Side-chain substitutions in a nanobody directed at vitellogenin-6

The target was a segment of vitellogenin-6, a yolk protein precursor from Caenorhabditis elegans. The site comprised several β-strands and their neighbouring loops, one of them rich in glutamate.

Target sequence: ANCVVKSTKINTFDQVAYRNQFTPCYSVLAKDCGSEKSEPRFVVLMKKINEKKEWKNVKVVYGENEIEMYKTEEGLICRVNGEEIEYQPESEIEKKQYNIIWLNKNTLKFDSDDVTVQFDGVNARIHLSALYRNQQCGLCGHYDNEKETEFYDAENQENTIPKFAKSYLYKDSKCN

Starting nanobody: QVQLVESGGGLVQPGGSLRLSCAASGFRFSSYAMNWVRQPPGKGLEWVSGISKSGDSTTYADSVEGRFTIIRDNDKKMVYLQMTSLKTEDTAVYYCARERYYDFETGYYGMDVEGQGTQVTVSS

Predicted complex (target, then binder):
């Protein structure tokens, strides 16, 4: 299943389209919401980083790793646990828990068995394994083949689109 | 470098069967969806079939659904196209193609067609 996130539009895993505007605070696009797990296996976050340009910052929390991707005047940057990694041509390197693949200088792919994120500095495509059917929540919906429940908030309550979107703001010290 | 080497084509009578193979190297094969595309004589490329990176999802053009089966083997870095009930309109050069990236402007995926292809000719 695919969720396509553009600057003002989101097309969810269940093919429901709606308008959304990102803020300088992270919002949860997709998250492992399985109730039986002690910690989510992944969380995909997005925020706006430039008021004049449509530039975004995507963060993927995958296990104990944080992968941050964002656009600058000099191009697309990727940091893994705070350390910038350089552009490099793709190779046949054996699979790790996840891989970071430069599709070109302006497009990155985070690849894992659970979640795949393609990001070009403005737009993101998120692909989830079918294993997360009914176990995912966020701005990309619930992946439950149910359009009526697509806008249930983080506490699983039905809401208007603005309230639904606000419920997935990621809380940190700078964003309440 | 990305390399895709197609093989298994040939001359076959209508109603016959062929299995095409594609050997991949130079990239992390298990991270990409793969496709078969074909070029009939005097025509442009047309999409035939696709398979997800894990192999758990397959798609087919209407003209081949029910007759062709796409298979992948991530350990061997191979894609196959099992063709049955072949028709003369299936005559084409067949290429395997790596899905490259989602195009946010068009809503379609880019594809890398790198090999020389393999000729399939269906005639009586």

Every structure and outcome here reflects a computed view of the interface, not a laboratory measurement. Numbering is sequential along each chain, and residues belong to the nanobody unless marked as the target's.

In the starting design, Tyr32 and Arg98 engaged target Glu90, Lys77 paired with target Glu92, and Ser31 and Lys53 contacted target Asp111. Tyr102, Phe104 and Tyr109 gathered around target Arg125. Each variant was built from, and compared with, the best design so far, called the template.

1. K53R/Y108T/G110A left predicted binding about the same. Arg53 reproduced the lysine's salt bridge to target Asp111 and hydrogen bonds to target Ser112 and Thr116, and also lay against target His127. Either long, basic side chain seemed suitable. Positions 108 and 110 made no persistent contact.

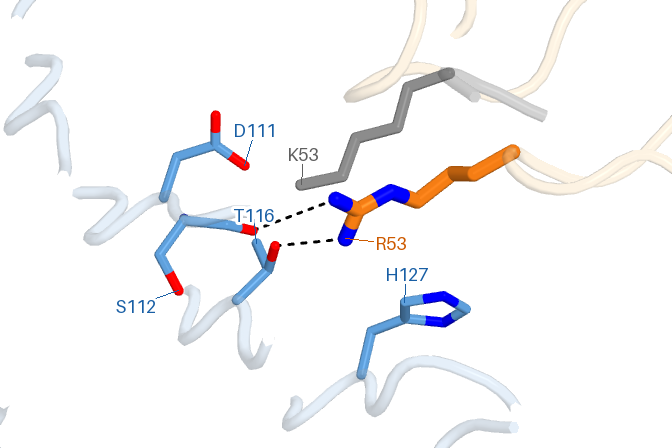
K53R beside target Asp111, Ser112, Thr116 and His127, with the old side chain gray, the new one orange and target residues blue. Throughout, dashed lines are the polar contacts of just the one model drawn; the description keeps to bonds found in a majority of the models.

2. G26D/F104T produced a large predicted loss. The Gly26 backbone had hydrogen-bonded to target Glu92, while Phe104 had rested against target Val4, Asp120, Asn123, Ala124 and Arg125. The variant could not be placed reliably on the target. Aspartate may have been repelled by the acidic loop, or threonine may have been too small to replace the ring.

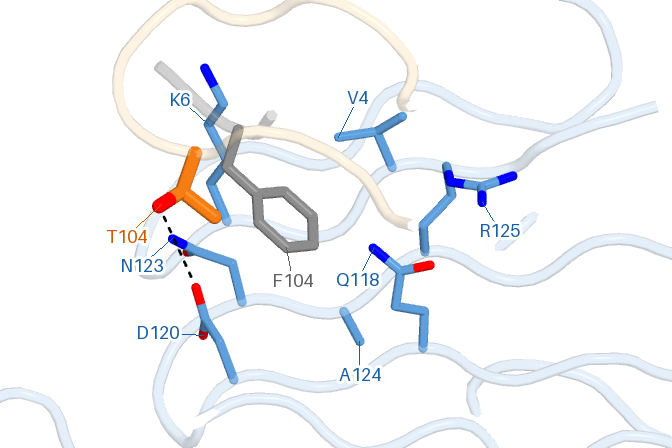
F104T among target Val4, Asp120, Asn123, Ala124 and Arg125.

3. Y108T/G110T was expected to help and became the template. Neither position contacted the target consistently before or after, but Arg28 gained packing and a salt bridge with target Glu94. Any benefit was presumably indirect, perhaps through the shape of the long loop carrying both threonines.

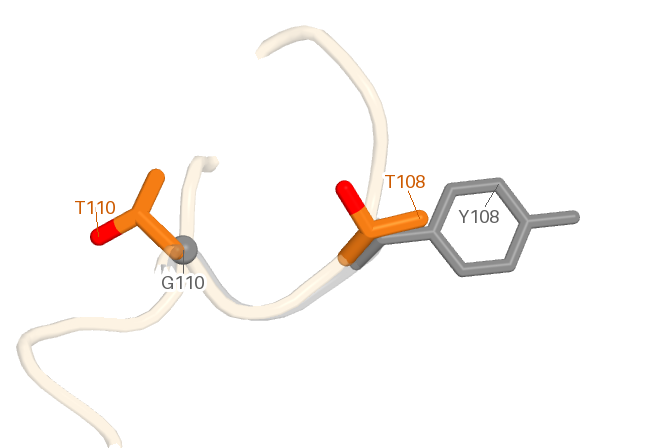
Y108T and G110T, with no target residue close enough to show.

4. G50Y/T110A was expected to be a weaker binder. Both positions remained without steady target contacts, yet Arg28 lost its hold on target Glu94 and Gly26 its bond to target Glu92. The bulky tyrosine or the smaller residue at 110 may have disturbed the interface from a distance.

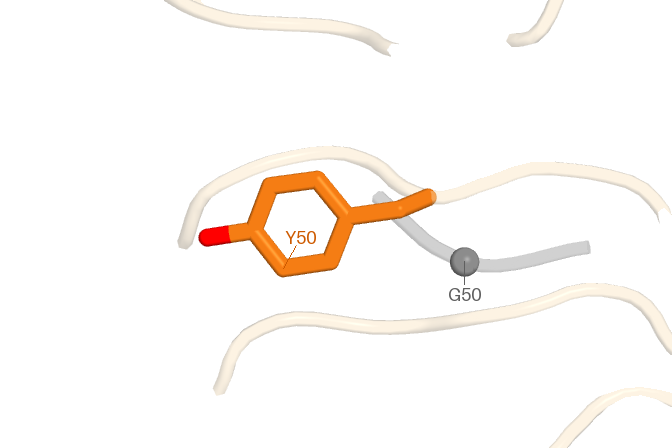
G50Y, with no target residue near enough to draw.

5. R28K/T110A gave a predicted loss. Lys28 preserved the salt bridge to target Glu94 but lacked the backbone hydrogen bond that Arg28 had made to target Glu90. Gly26 and Lys77 also disengaged from target Glu92, although Glu99 gained a salt bridge to target Arg125. Conserving the charge at 28 did not preserve the surrounding network in this pairing.

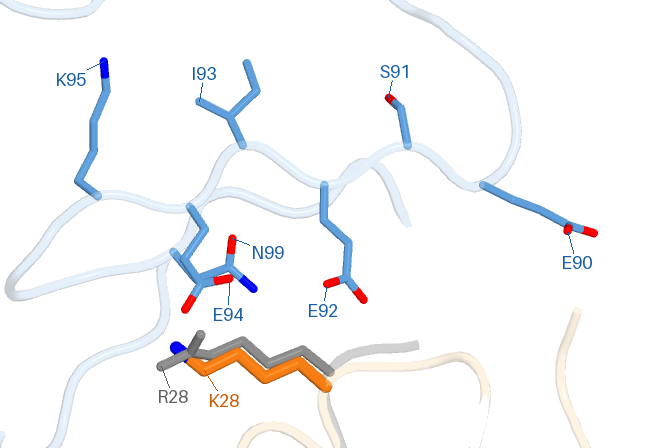
R28K beside the target loop from Glu90 to Lys95 and target Asn99.

6. N35S/G50A/T110A was expected to hurt slightly. None of these positions had a stable partner on the target in either design. As in variant 4, the links from Gly26 to target Glu92 and from Arg28 to target Glu94 disappeared. A new hydrogen bond between Asp56 and target Ser129 may have partly compensated.

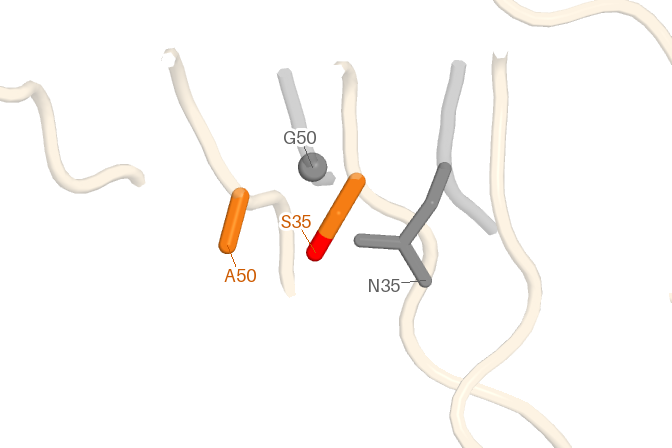
N35S and G50A, with no target residue within drawing range.

7. S57K/T110A was predicted to be roughly neutral, and the template was kept. Neither position engaged the target, but the nanobody shifted. Arg28 gave up packing on target Glu94 and gained contacts with target Gln88, while Gly26 lost its bond to target Glu92. These exchanges may have balanced out.

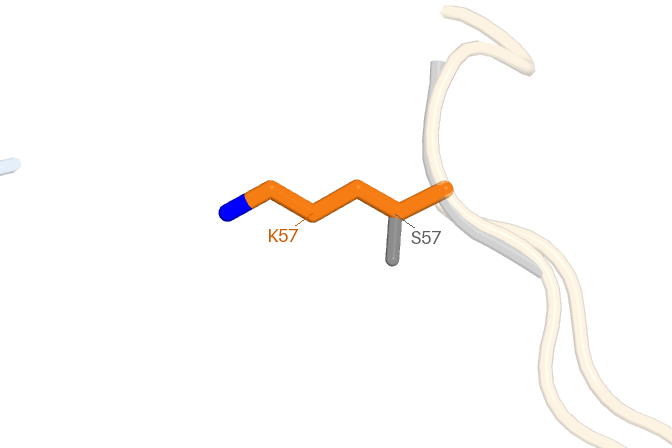
S57K, with the old nanobody laid onto the new pose and no target residue close enough to show.

8. R28T/S30R/R100Y/T110A brought a predicted gain, and all four substitutions were carried forward. Thr28 replaced the arginine's salt bridge with hydrogen bonds to the backbone of target Ser91 and Ile93. Where Ser30 had made no lasting contact, the longer Arg30 reached the backbone of target Ile93 and Glu94 and lay against target Lys95. Tyr100 only grazed target Leu103, to which Arg100 had hydrogen-bonded, while Tyr32 gained packing there. The new bonds to the loop offered a plausible explanation, but no substitution was isolated.

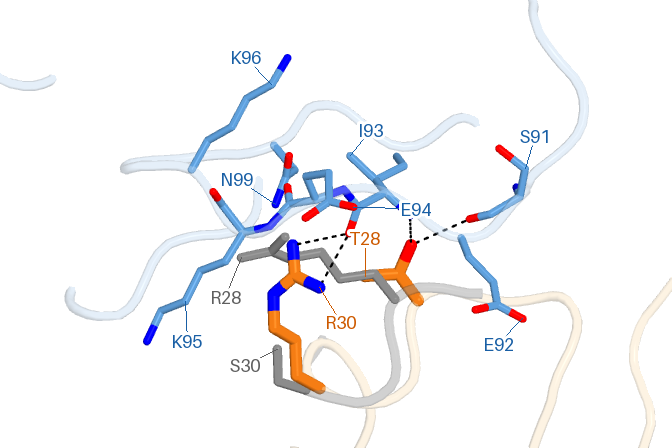
R28T and S30R along the target stretch from Ser91 to Lys96, with target Asn99.

9. Y100W was expected to weaken binding. Tryptophan, like tyrosine, merely brushed target Leu103, but the nanobody moved. Although some new contacts formed, Gly26, Phe27 and Thr28 lost interactions with target Glu92, Glu90 and Ser91, respectively. The larger ring probably could not fit without unsettling this part of the interface.

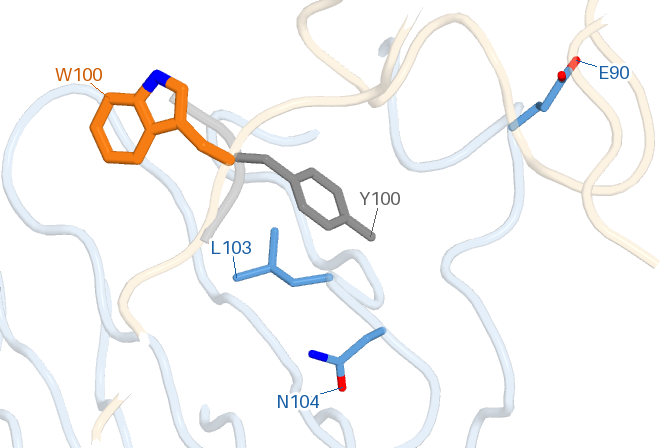
Y100W near target Glu90, Leu103 and Asn104.

10. T28I/A33D was expected to be a stronger binder and became the template. Ile28 exchanged the threonine's hydrogen bonds for packing against target Glu92, Ile93, Glu94, Asn99 and Ile101. Arg30 lost its bonds to the loop backbone, and Ser31 settled against target Asp111. Burying a branched hydrocarbon beside two target isoleucines plausibly outweighed the lost polar contacts. Asp33, like the alanine, had no steady contact, though an indirect contribution remained possible.

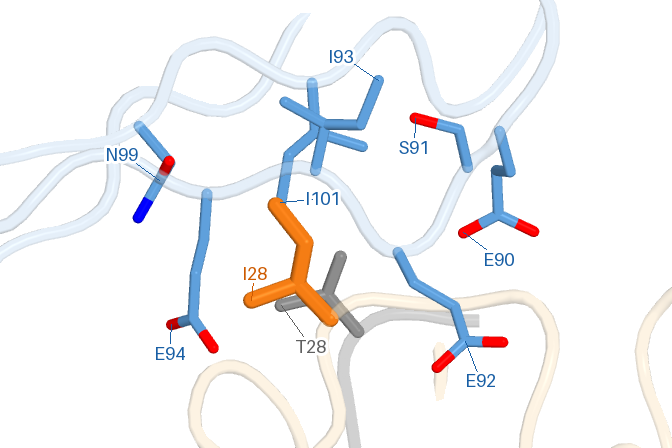
T28I beside the target loop from Glu90 to Glu94 and target Asn99 and Ile101.

11. I28T/Y100K/A110P led to a predicted loss. Thr28 and Arg30 recovered their hydrogen bonds to the target loop, but the isoleucine's packing was gone, as was that of Tyr32 on target Leu103. Neither Lys100 nor Pro110 held a target contact. The result fitted a preference for isoleucine at 28, although the lysine or the backbone-restricting proline could also have been responsible.

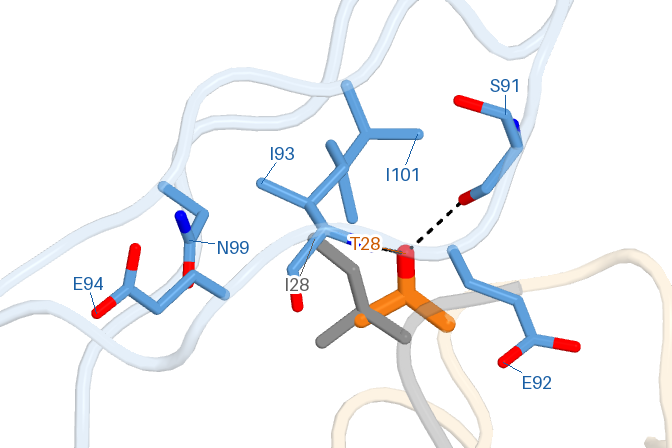
I28T beside the target loop from Ser91 to Glu94 and target Asn99 and Ile101.

12. Y101L made little predicted difference and was not retained. Tyr101 had only skimmed target Leu103 and Gln118, whereas leucine packed against target Leu103 and Thr107. Meanwhile, Ile28 lost packing on target Glu92 and Arg30 on target Glu94, which may have cancelled the closer local fit.

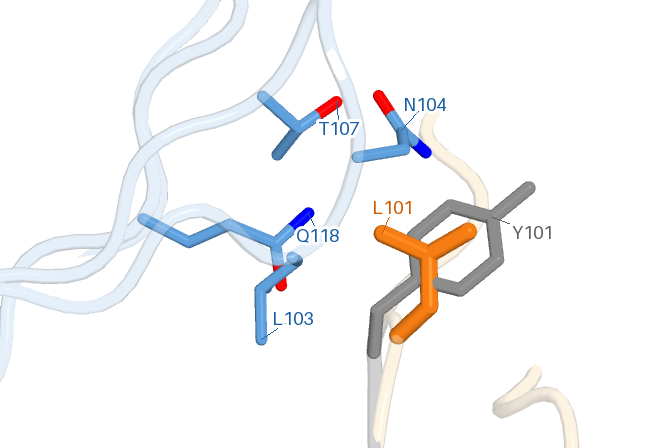
Y101L near target Leu103, Asn104, Thr107 and Gln118.

13. I28T/Y100K/F104Y was expected to hurt. Tyr104 kept the phenylalanine's packing and added hydrogen bonds to target Gln118, Asn123 and Arg125, and Lys100 bonded to the backbone of target Leu103. Thr28 again traded packing for hydrogen bonds. Because variant 11 shared I28T/Y100K, that pair was a likely cause, leaving the value of Tyr104 unresolved.

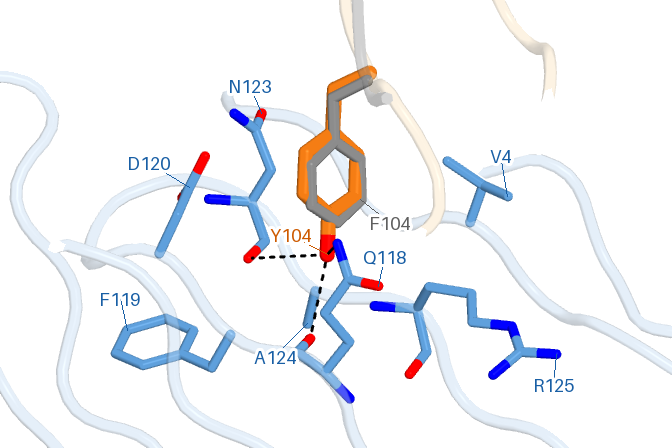
F104Y among target Val4, Gln118, Asp120, Asn123, Ala124 and Arg125.

14. F27R/Y100K resulted in a large predicted loss. Arg27 formed a salt bridge with target Glu90, against which Phe27 had packed, while Lys100 was as marginal on target Leu103 as the tyrosine had been. Ile28 lost its packing on target Ile93 and Ile101. The phenyl ring may have positioned its neighbour in a way that a flexible, charged chain could not, although Y100K may have shared the blame.

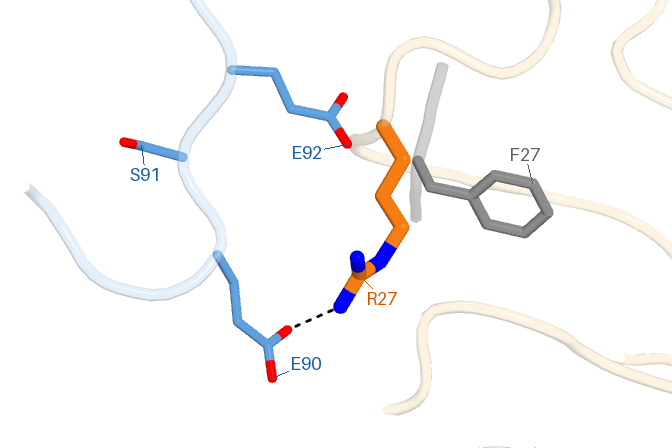
F27R beside target Glu90, Ser91 and Glu92.

The best design was variant 10, which differed from the start by R28I/S30R/A33D/R100Y/Y108T/G110A. Its interface was modelled with confidence, and it was expected to bind far more strongly than the starting nanobody.

Final nanobody: QVQLVESGGGLVQPGGSLRLSCAASGFIFRSYDMNWVRQPPGKGLEWVSGISKSGDSTTYADSVEGRFTIIRDNDKKMVYLQMTSLKTEDTAVYYCAREYYYDFETGTYAMDVEGQGTQVTVSS

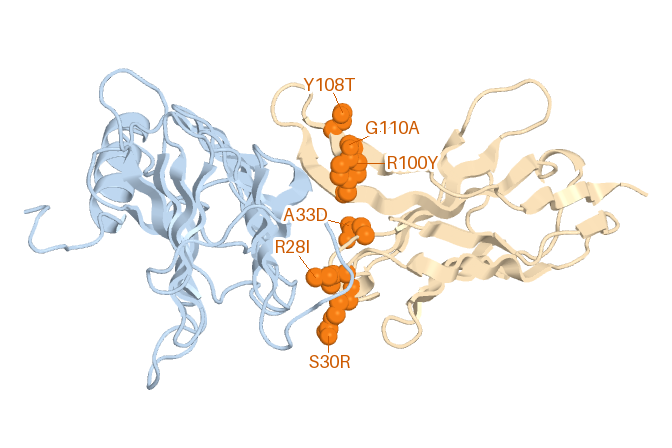
The whole final complex, with the target pale blue, the nanobody pale orange and side chains that differ from the start as orange spheres.

At the target's acidic loop, the predictions favored a branched hydrophobic residue at 28 reaching target Ile93 and Ile101, flanked by Gly26, Phe27 and Arg30, which in the final design paired with target Asp113. Basic side chains and hydrogen-bond donors met the other carboxylates: Tyr32 and Arg98 at target Glu90, Lys77 at target Glu92, and Ser31 with lysine or arginine at 53 at target Asp111. Aromatic rings at 102, 104 and 109 covered the surface around target Val4 and Arg125.

The predictions disfavored tryptophan at 100. They also argued, from combined substitutions only, against aspartate at 26, arginine at 27, tyrosine at 50, lysine at 100 and threonine at 104. Overall, they favored keeping the packing around Ile28 over exchanging it for extra hydrogen bonds or salt bridges.